# Side-chain recognition between a minibinder and a DUF6188 protein

The target was a DUF6188 family protein from Paenibacillus. Its site combined strands and loops bearing several aromatic side chains and a pair of glutamates. A 70-residue minibinder lay against this surface with two helices. All structures and effects on binding were computed with a model rather than measured.

Target sequence: MQRNTSNINFVSVIGQKVNEINRMYPILILDDGHLTIECPWRLRKGNRVIVGQPETKIEDKKDKAFLEFEEALVGNTIKDIIHYEDISDLSVAFDGDVYLDLFHDSSWYEGWQLQGPGSFFVVSTPGGGYSHWKED

Starting binder sequence: GLTKKEGNKADRNAVLLELIKNKIELLGEEINEYEEAIAEGASKQKIRDAKEEVIQTPFSISFKLKIIAQ

Structure prediction before any mutation:
Amino acid sequence: MQRNTSNINFVSVIGQKVNEINRMYPILILDDGHLTIECPWRLRKGNRVIVGQPETKIEDKKDKAFLEFEEALVGNTIKDIIHYEDISDLSVAFDGDVYLDLFHDSSWYEGWQLQGPGSFFVVSTPGGGYSHWKED
Amino acid sequence: GLTKKEGNKADRNAVLLELIKNKIELLGEEINEYEEAIAEGASKQKIRDAKEEVIQTPFSISFKLKIIAQ
């Protein structure tokens, strides 16, 4: 099965390091930018799910879930980004065969927002579309 | 989904403001659902989940405003 990718150029975001994670939503704080996640997500190593959003919704599991999320991502570097333009799912590849998959799931609310250098900005919009901006 | 053409900071801010308006409406609905869950005597889990949504939505709004302020 083939999914079409968007024509967004992520080169300015590739190579960014995750410096910190805010557990609200969560938010990945990058060297110059951020990724805000307001939709379902999963963290993988290869094709094995390590932790996903459901674990953060369970009171006695959420601290461990966020620790696993943070251990995999803080200090790690973005290697590639794939935006599937059909419904605005996003897959972010990091060093160490680590992947973060985001799933836009709302007809009314945004799913994720990615800000990078040079005022680079992409948001997944209600219904699964997206809007993209950057400055020269 | 359709792409928007490349724009500038003002175009970005306009999209973010529209998303904020939707989140303000959402917050009102979430408050009502939280109050209803309490009034109905819903499970502790349902009440906690509803409360969590009320708390999270203002942070979403605030973060978008922070981007606009840049």

The binder's first helix ran from the target's Trp133 past Phe121 to Trp108 and Tyr109, while the second covered the target's Met24, Tyr25, Ile27 and His34. Both reached the target's Glu38 and Glu110. Each variant was compared with the reference, meaning the best design up to that point.

## Aspartate 11 to serine

Asp11, in the binder's first helix, rested against the target's Trp133. Serine was predicted to bind better, and this variant became the reference. Ser11 added a hydrogen bond to Trp133, while binder Asn8 gained contact with that ring and a hydrogen bond to the target's Lys134 backbone. A small, neutral hydroxyl probably suited the indole's surroundings better than a carboxylate.

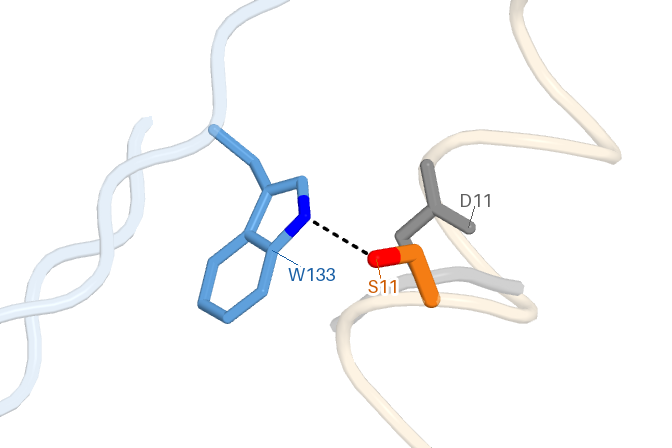
Aspartate 11 to serine beside Trp133, with the old side chain gray, the new one orange and the target's residue blue. Throughout, dashed lines are the polar contacts of just the one model drawn; the text follows the consensus of the predictions, so the two can differ.

## Arginine 12 to leucine and glutamine 56 to valine

Binder Arg12 lay against the target's Phe121 and Trp133, and Gln56, in the second helix, touched target Met24. Predicted binding was reduced. Both replacements kept those partners, and Val56 added target Tyr25, but the binder shifted and lost the new contacts of Asn8 and Ser11. That shift may explain the cost, though neither edit could be singled out.

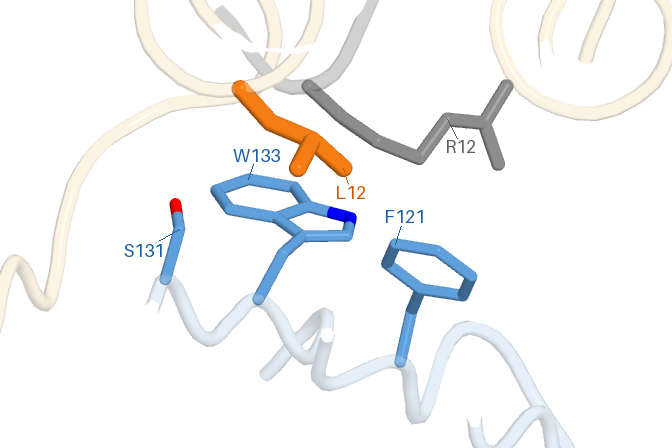
Arginine 12 to leucine, with target Phe121, Ser131 and Trp133.

## Arginine 12 to lysine, phenylalanine 63 to lysine and lysine 64 to glycine

Alongside Arg12, this variant altered binder Phe63, which covered target Ile27 and His34, and binder Lys64, which formed salt bridges with target Glu38 and Glu110. It was predicted to bind far worse. The model could not place the binder reliably, plausibly because a hydrophobic contact and a charge anchor were removed together.

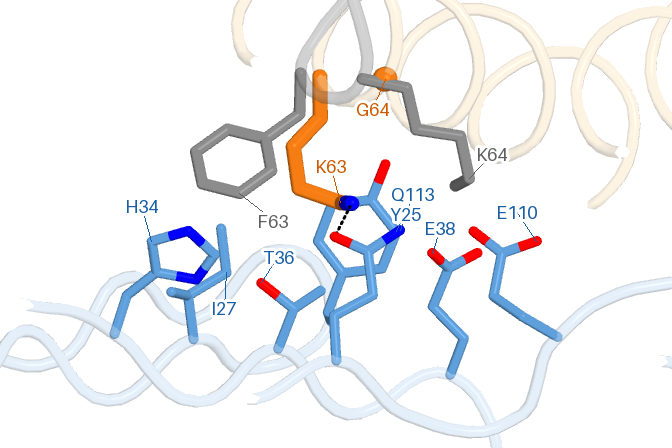
Phenylalanine 63 to lysine and lysine 64 to glycine, near target Ile27, His34, Glu38 and Glu110.

## Glutamine 56 to asparagine

In the reference, Gln56 touched only the target's Met24. Shortening it was predicted to be neutral, and glutamine stayed. Asn56 merely grazed target Met24 and Tyr25, suggesting that the original contact contributed little.

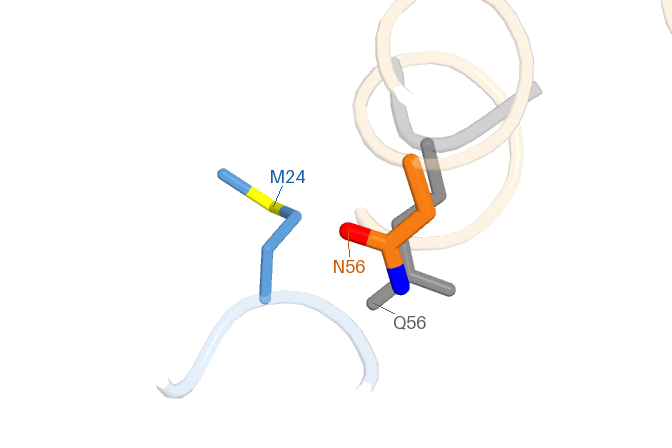
Glutamine 56 to asparagine beside target Met24.

## Valine 15 to isoleucine

Val15 of the first helix sat against the target's Trp133. The edit was predicted to be harmful. Ile15 still met the ring, but binder Asn8 lost its hydrogen bond and binder Asn22 its packing against target Trp108. The extra carbon may have nudged the helix away from a close fit.

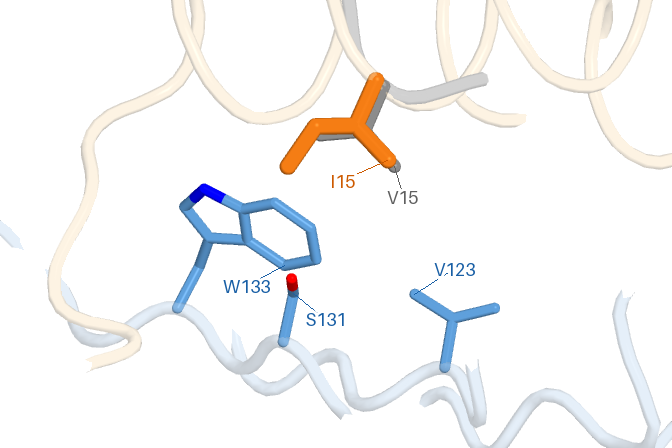
Valine 15 to isoleucine, with target Val123, Ser131 and Trp133.

## Asparagine 8 to aspartate

Binder Asn8 touched the target's Trp133 and hydrogen-bonded to its Lys134 backbone. Predicted binding was essentially unchanged, so the reference stood. Asp8 kept the ring contact without the hydrogen bond, which therefore seemed dispensable.

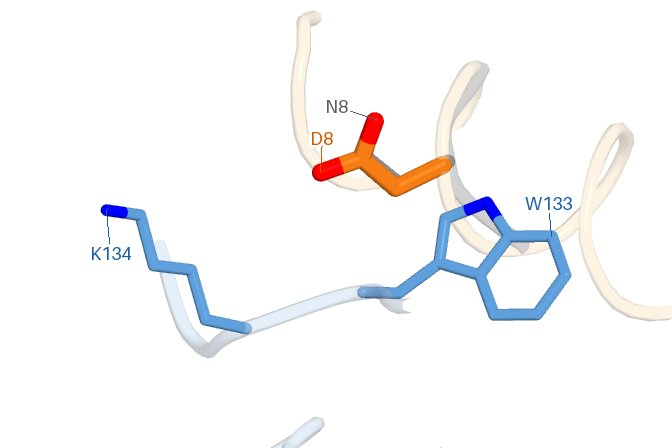
Asparagine 8 to aspartate beside target Trp133 and Lys134.

## Lysine 64 to methionine

From the second helix, Lys64 paired with the target's Glu38 and Glu110. This edit alone was predicted to be strongly deleterious, and no dependable binding arrangement emerged. Methionine approximates lysine's shape but carries no charge, so the missing salt bridges were the likely cause.

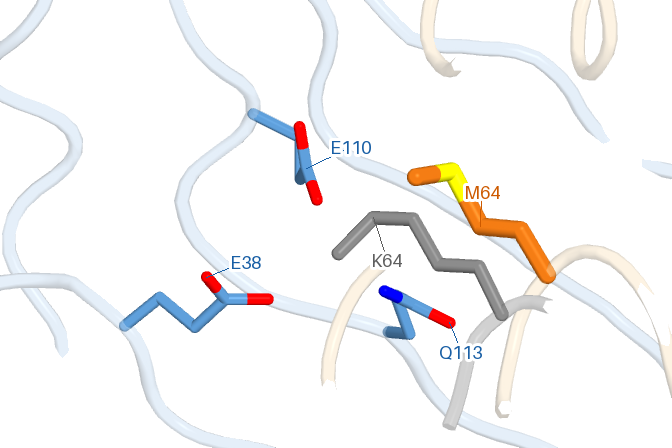
Lysine 64 to methionine, with target Glu38, Glu110 and Gln113.

## Asparagine 22 to leucine

The binder's Asn22 lay against target Trp108 and Tyr109 and hydrogen-bonded to the Trp108 backbone. The variant was predicted to bind worse. Leu22 retained only the packing against Trp108, and binder Lys23 also lost touch with Tyr109. This loop, although aromatic, apparently favored a partner able to bond to its backbone.

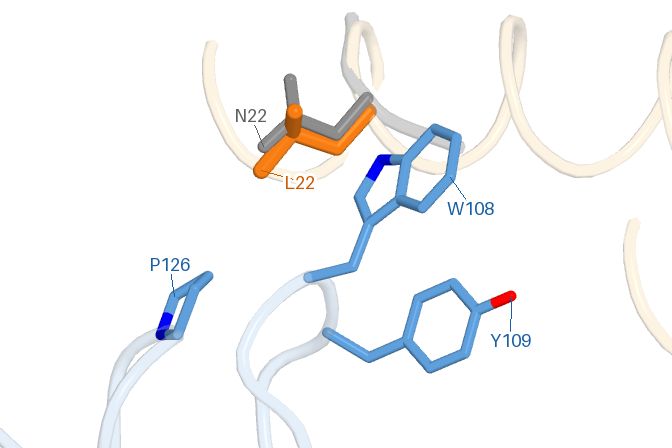
Asparagine 22 to leucine, with target Trp108, Tyr109 and Pro126.

## Lysine 23 to arginine and lysine 64 to tyrosine

Both binder lysines bridged to the target's Glu38 and Glu110, and Lys23 also touched target Tyr109. Predicted binding was greatly reduced, and the binder's placement became uncertain. Given the methionine result, losing the charge at position 64 could have sufficed, leaving the effect of Arg23 unknown.

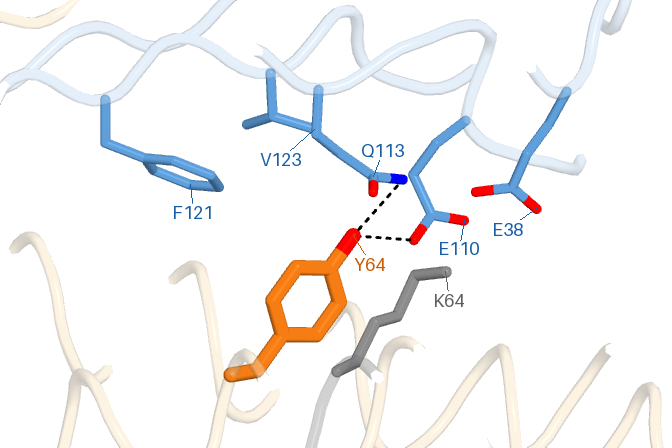
Lysine 64 to tyrosine, near target Glu38, Glu110, Gln113 and Phe121.

## Lysine 5 to phenylalanine

Lys5, early in the first helix, only brushed the target's Glu135. Phenylalanine was predicted to be deleterious. It settled against target Ser131, while binder Asn8 lost its contacts with target Trp133 and Lys134. Accommodating the ring may have disturbed this end of the helix.

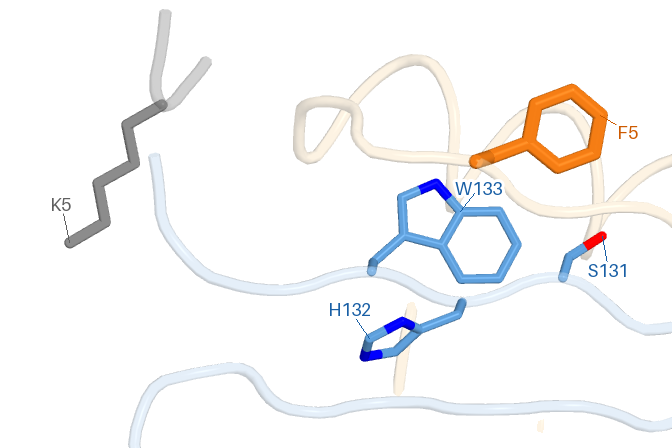
Lysine 5 to phenylalanine near target Ser131, His132 and Trp133, with the old binder overlaid on the new pose.

## Leucine 19 to phenylalanine

Leu19, midway along the first helix, contacted the target's Glu110 and Pro126. Predicted binding was improved, and the edit was carried forward. Phe19 kept both partners and reached target Val123 and Thr125, probably because its broad ring covered the strand surface more fully.

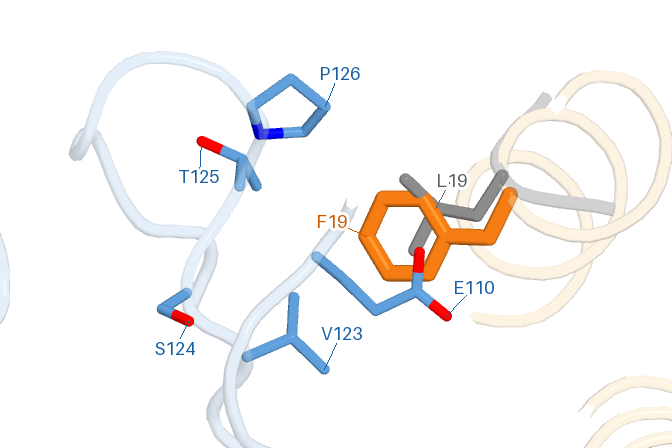
Leucine 19 to phenylalanine, near target Glu110, Val123, Thr125 and Pro126.

## Alanine 10 to leucine, alanine 14 to leucine and proline 58 to alanine

Ala10 and Ala14 in the first helix and Pro58 in the second made no consistent contact with the target. Together the edits were predicted to be beneficial, and all entered the reference. The new residues also stayed off the target, but binder Phe59 gained target Ile27 and binder Ile67 gained target His34, while backbone hydrogen bonds to target Tyr25 disappeared. Removing proline may have regularized the second helix, or the leucines may have steadied the fold.

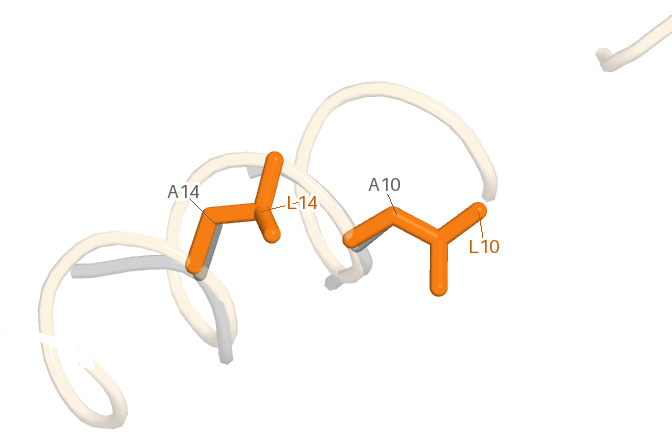
Alanine 10 to leucine and alanine 14 to leucine, with no target residue near enough to draw.

## Leucine 16 to phenylalanine and asparagine 22 to arginine

Binder Leu16 touched target Phe121, while binder Asn22 met target Tyr109 and bonded to the Trp108 backbone. The pair was predicted to be helpful and was retained. Phe16 added target Gln113, Arg22 preserved the backbone bond while lying against both aromatic residues, and binder Lys5 gained a salt bridge to target Glu135. Broader coverage by either new side chain could have accounted for the gain.

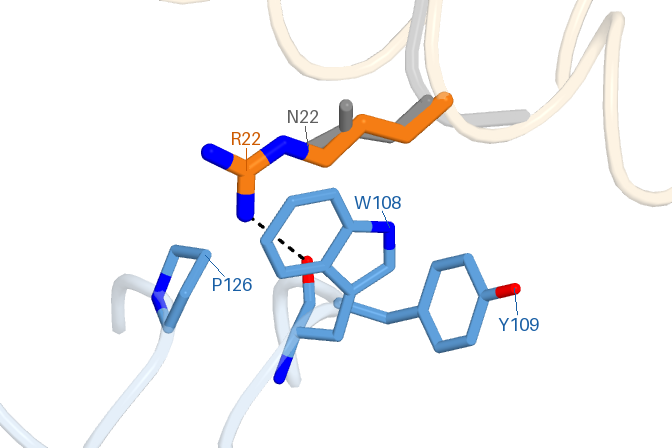
Asparagine 22 to arginine, with target Trp108, Tyr109 and Pro126.

## Lysine 23 to valine, phenylalanine 59 to leucine and lysine 64 to arginine

The binder's two lysines shared target Glu38 and Glu110, and its Phe59 covered target Met24, Tyr25 and Ile27. This variant was predicted to bind much worse. Arg64 kept both salt bridges, but Val23 could form neither, and Leu59 packed against Met24 alone. Poorer charge pairing and thinner hydrophobic coverage may both have contributed.

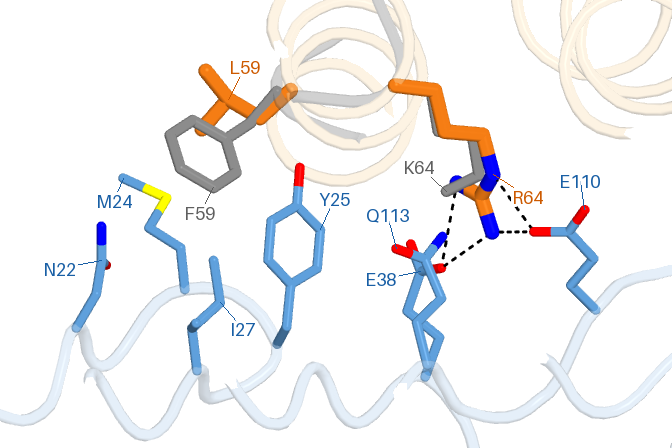
Phenylalanine 59 to leucine and lysine 64 to arginine, near target Met24, Tyr25, Ile27, Glu38 and Glu110.

## Arginine 12 to methionine, serine 60 to asparagine and lysine 64 to arginine

Binder Arg12 spanned target Phe121 and Trp133, binder Ser60 touched target Tyr25 and hydrogen-bonded to Glu38, and binder Lys64 bridged both glutamates. The combination was predicted to be very harmful. Asn60 preserved serine's contacts, but Met12 lost Phe121, Arg64 lost Glu38, and binder Asp49 approached the like-charged target Glu59. Worse electrostatic matching was a plausible cause, though no single edit could be blamed.

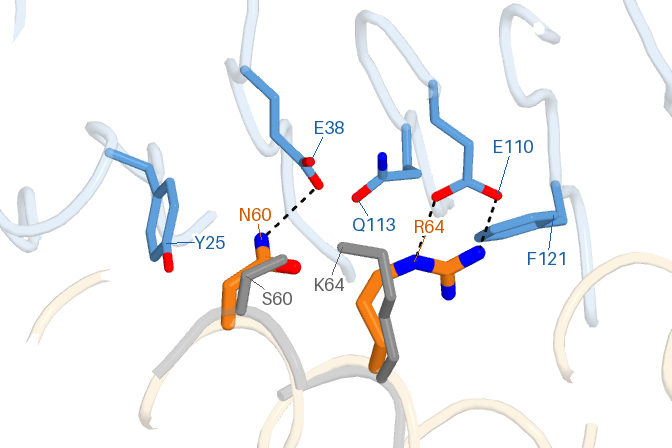
Serine 60 to asparagine and lysine 64 to arginine, near target Tyr25, Glu38, Glu110 and Gln113.

## Serine 11 to glutamate, phenylalanine 19 to leucine and arginine 22 to asparagine

In the reference, Ser11 bonded to target Trp133, Phe19 touched target Glu110 and Val123, and Arg22 engaged target Trp108 and Tyr109. Predicted binding was reduced. Asn22 kept the loop contacts, but Glu11 scarcely reached Trp133, Leu19 traded Val123 for target Pro126, and binder Lys23 lost its bridge to Glu110. The cost plausibly reflected undoing the earlier gains at positions 11 and 19.

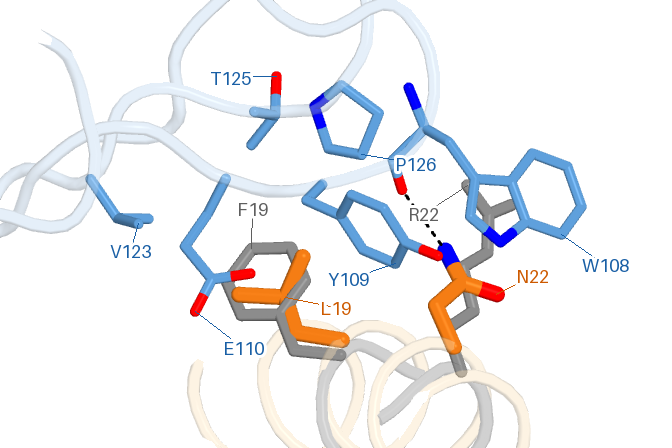
Phenylalanine 19 to leucine and arginine 22 to asparagine, near target Trp108, Tyr109, Glu110, Val123 and Pro126.

## Arginine 12 to tyrosine

Binder Arg12, lying across the target's Phe121 and Trp133, was here edited alone. Tyrosine was predicted to bind worse. It touched the same rings, and binder Phe16 even gained target Val123, so the contacts did not explain the result. Arginine's positive charge may have interacted favorably with the aromatic faces.

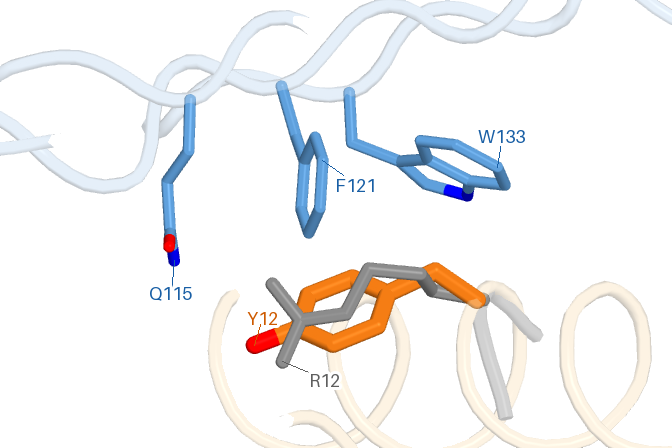
Arginine 12 to tyrosine, with target Gln115, Phe121 and Trp133.

## The final design and the target's preferences

The best design was the variant that introduced Phe16 and Arg22, having inherited Leu10, Ser11, Leu14, Phe19 and Ala58. It was predicted to bind far better than the starting design, and its interface was modelled with confidence.

Final binder sequence: GLTKKEGNKLSRNLVFLEFIKRKIELLGEEINEYEEAIAEGASKQKIRDAKEEVIQTAFSISFKLKIIAQ

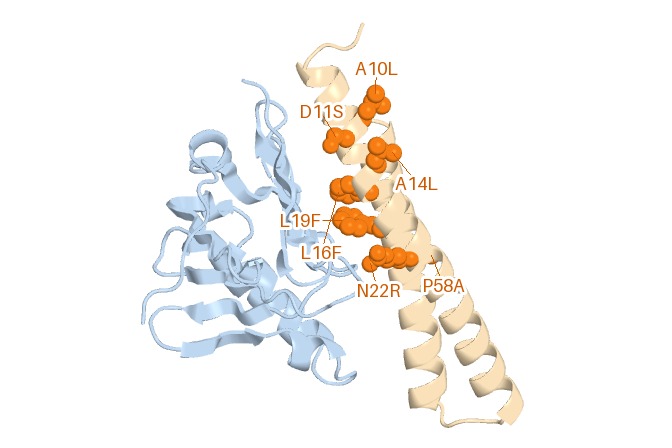
The final complex, with the target pale blue, the binder pale orange and side chains that differ from the start as orange spheres.

The predictions favored positive charge facing the target's Glu38 and Glu110, supplied by binder Lys23 and Lys64. The evidence was firmest for Lys64: every variant replacing it was predicted to bind far worse, although only methionine was tested alone. Around this pair, the preferred binder used broad hydrophobic side chains, with Phe19 supported by a single edit and Phe16, Phe59 and Phe63 only by combined ones.

At the target's Trp133, the predictions favored a small hydroxyl at binder position 11, arginine at 12 and compact valine at 15. At the target's Trp108 backbone, they favored a hydrogen-bonding side chain at binder position 22. Helix-friendly residues away from the interface appeared to help as a group, while binder positions 8 and 56 tolerated conservative edits. The choices to avoid, by these predictions, were an uncharged residue at binder position 64, leucine at 22, extra bulk at 15 and an aromatic ring at 5 or 12.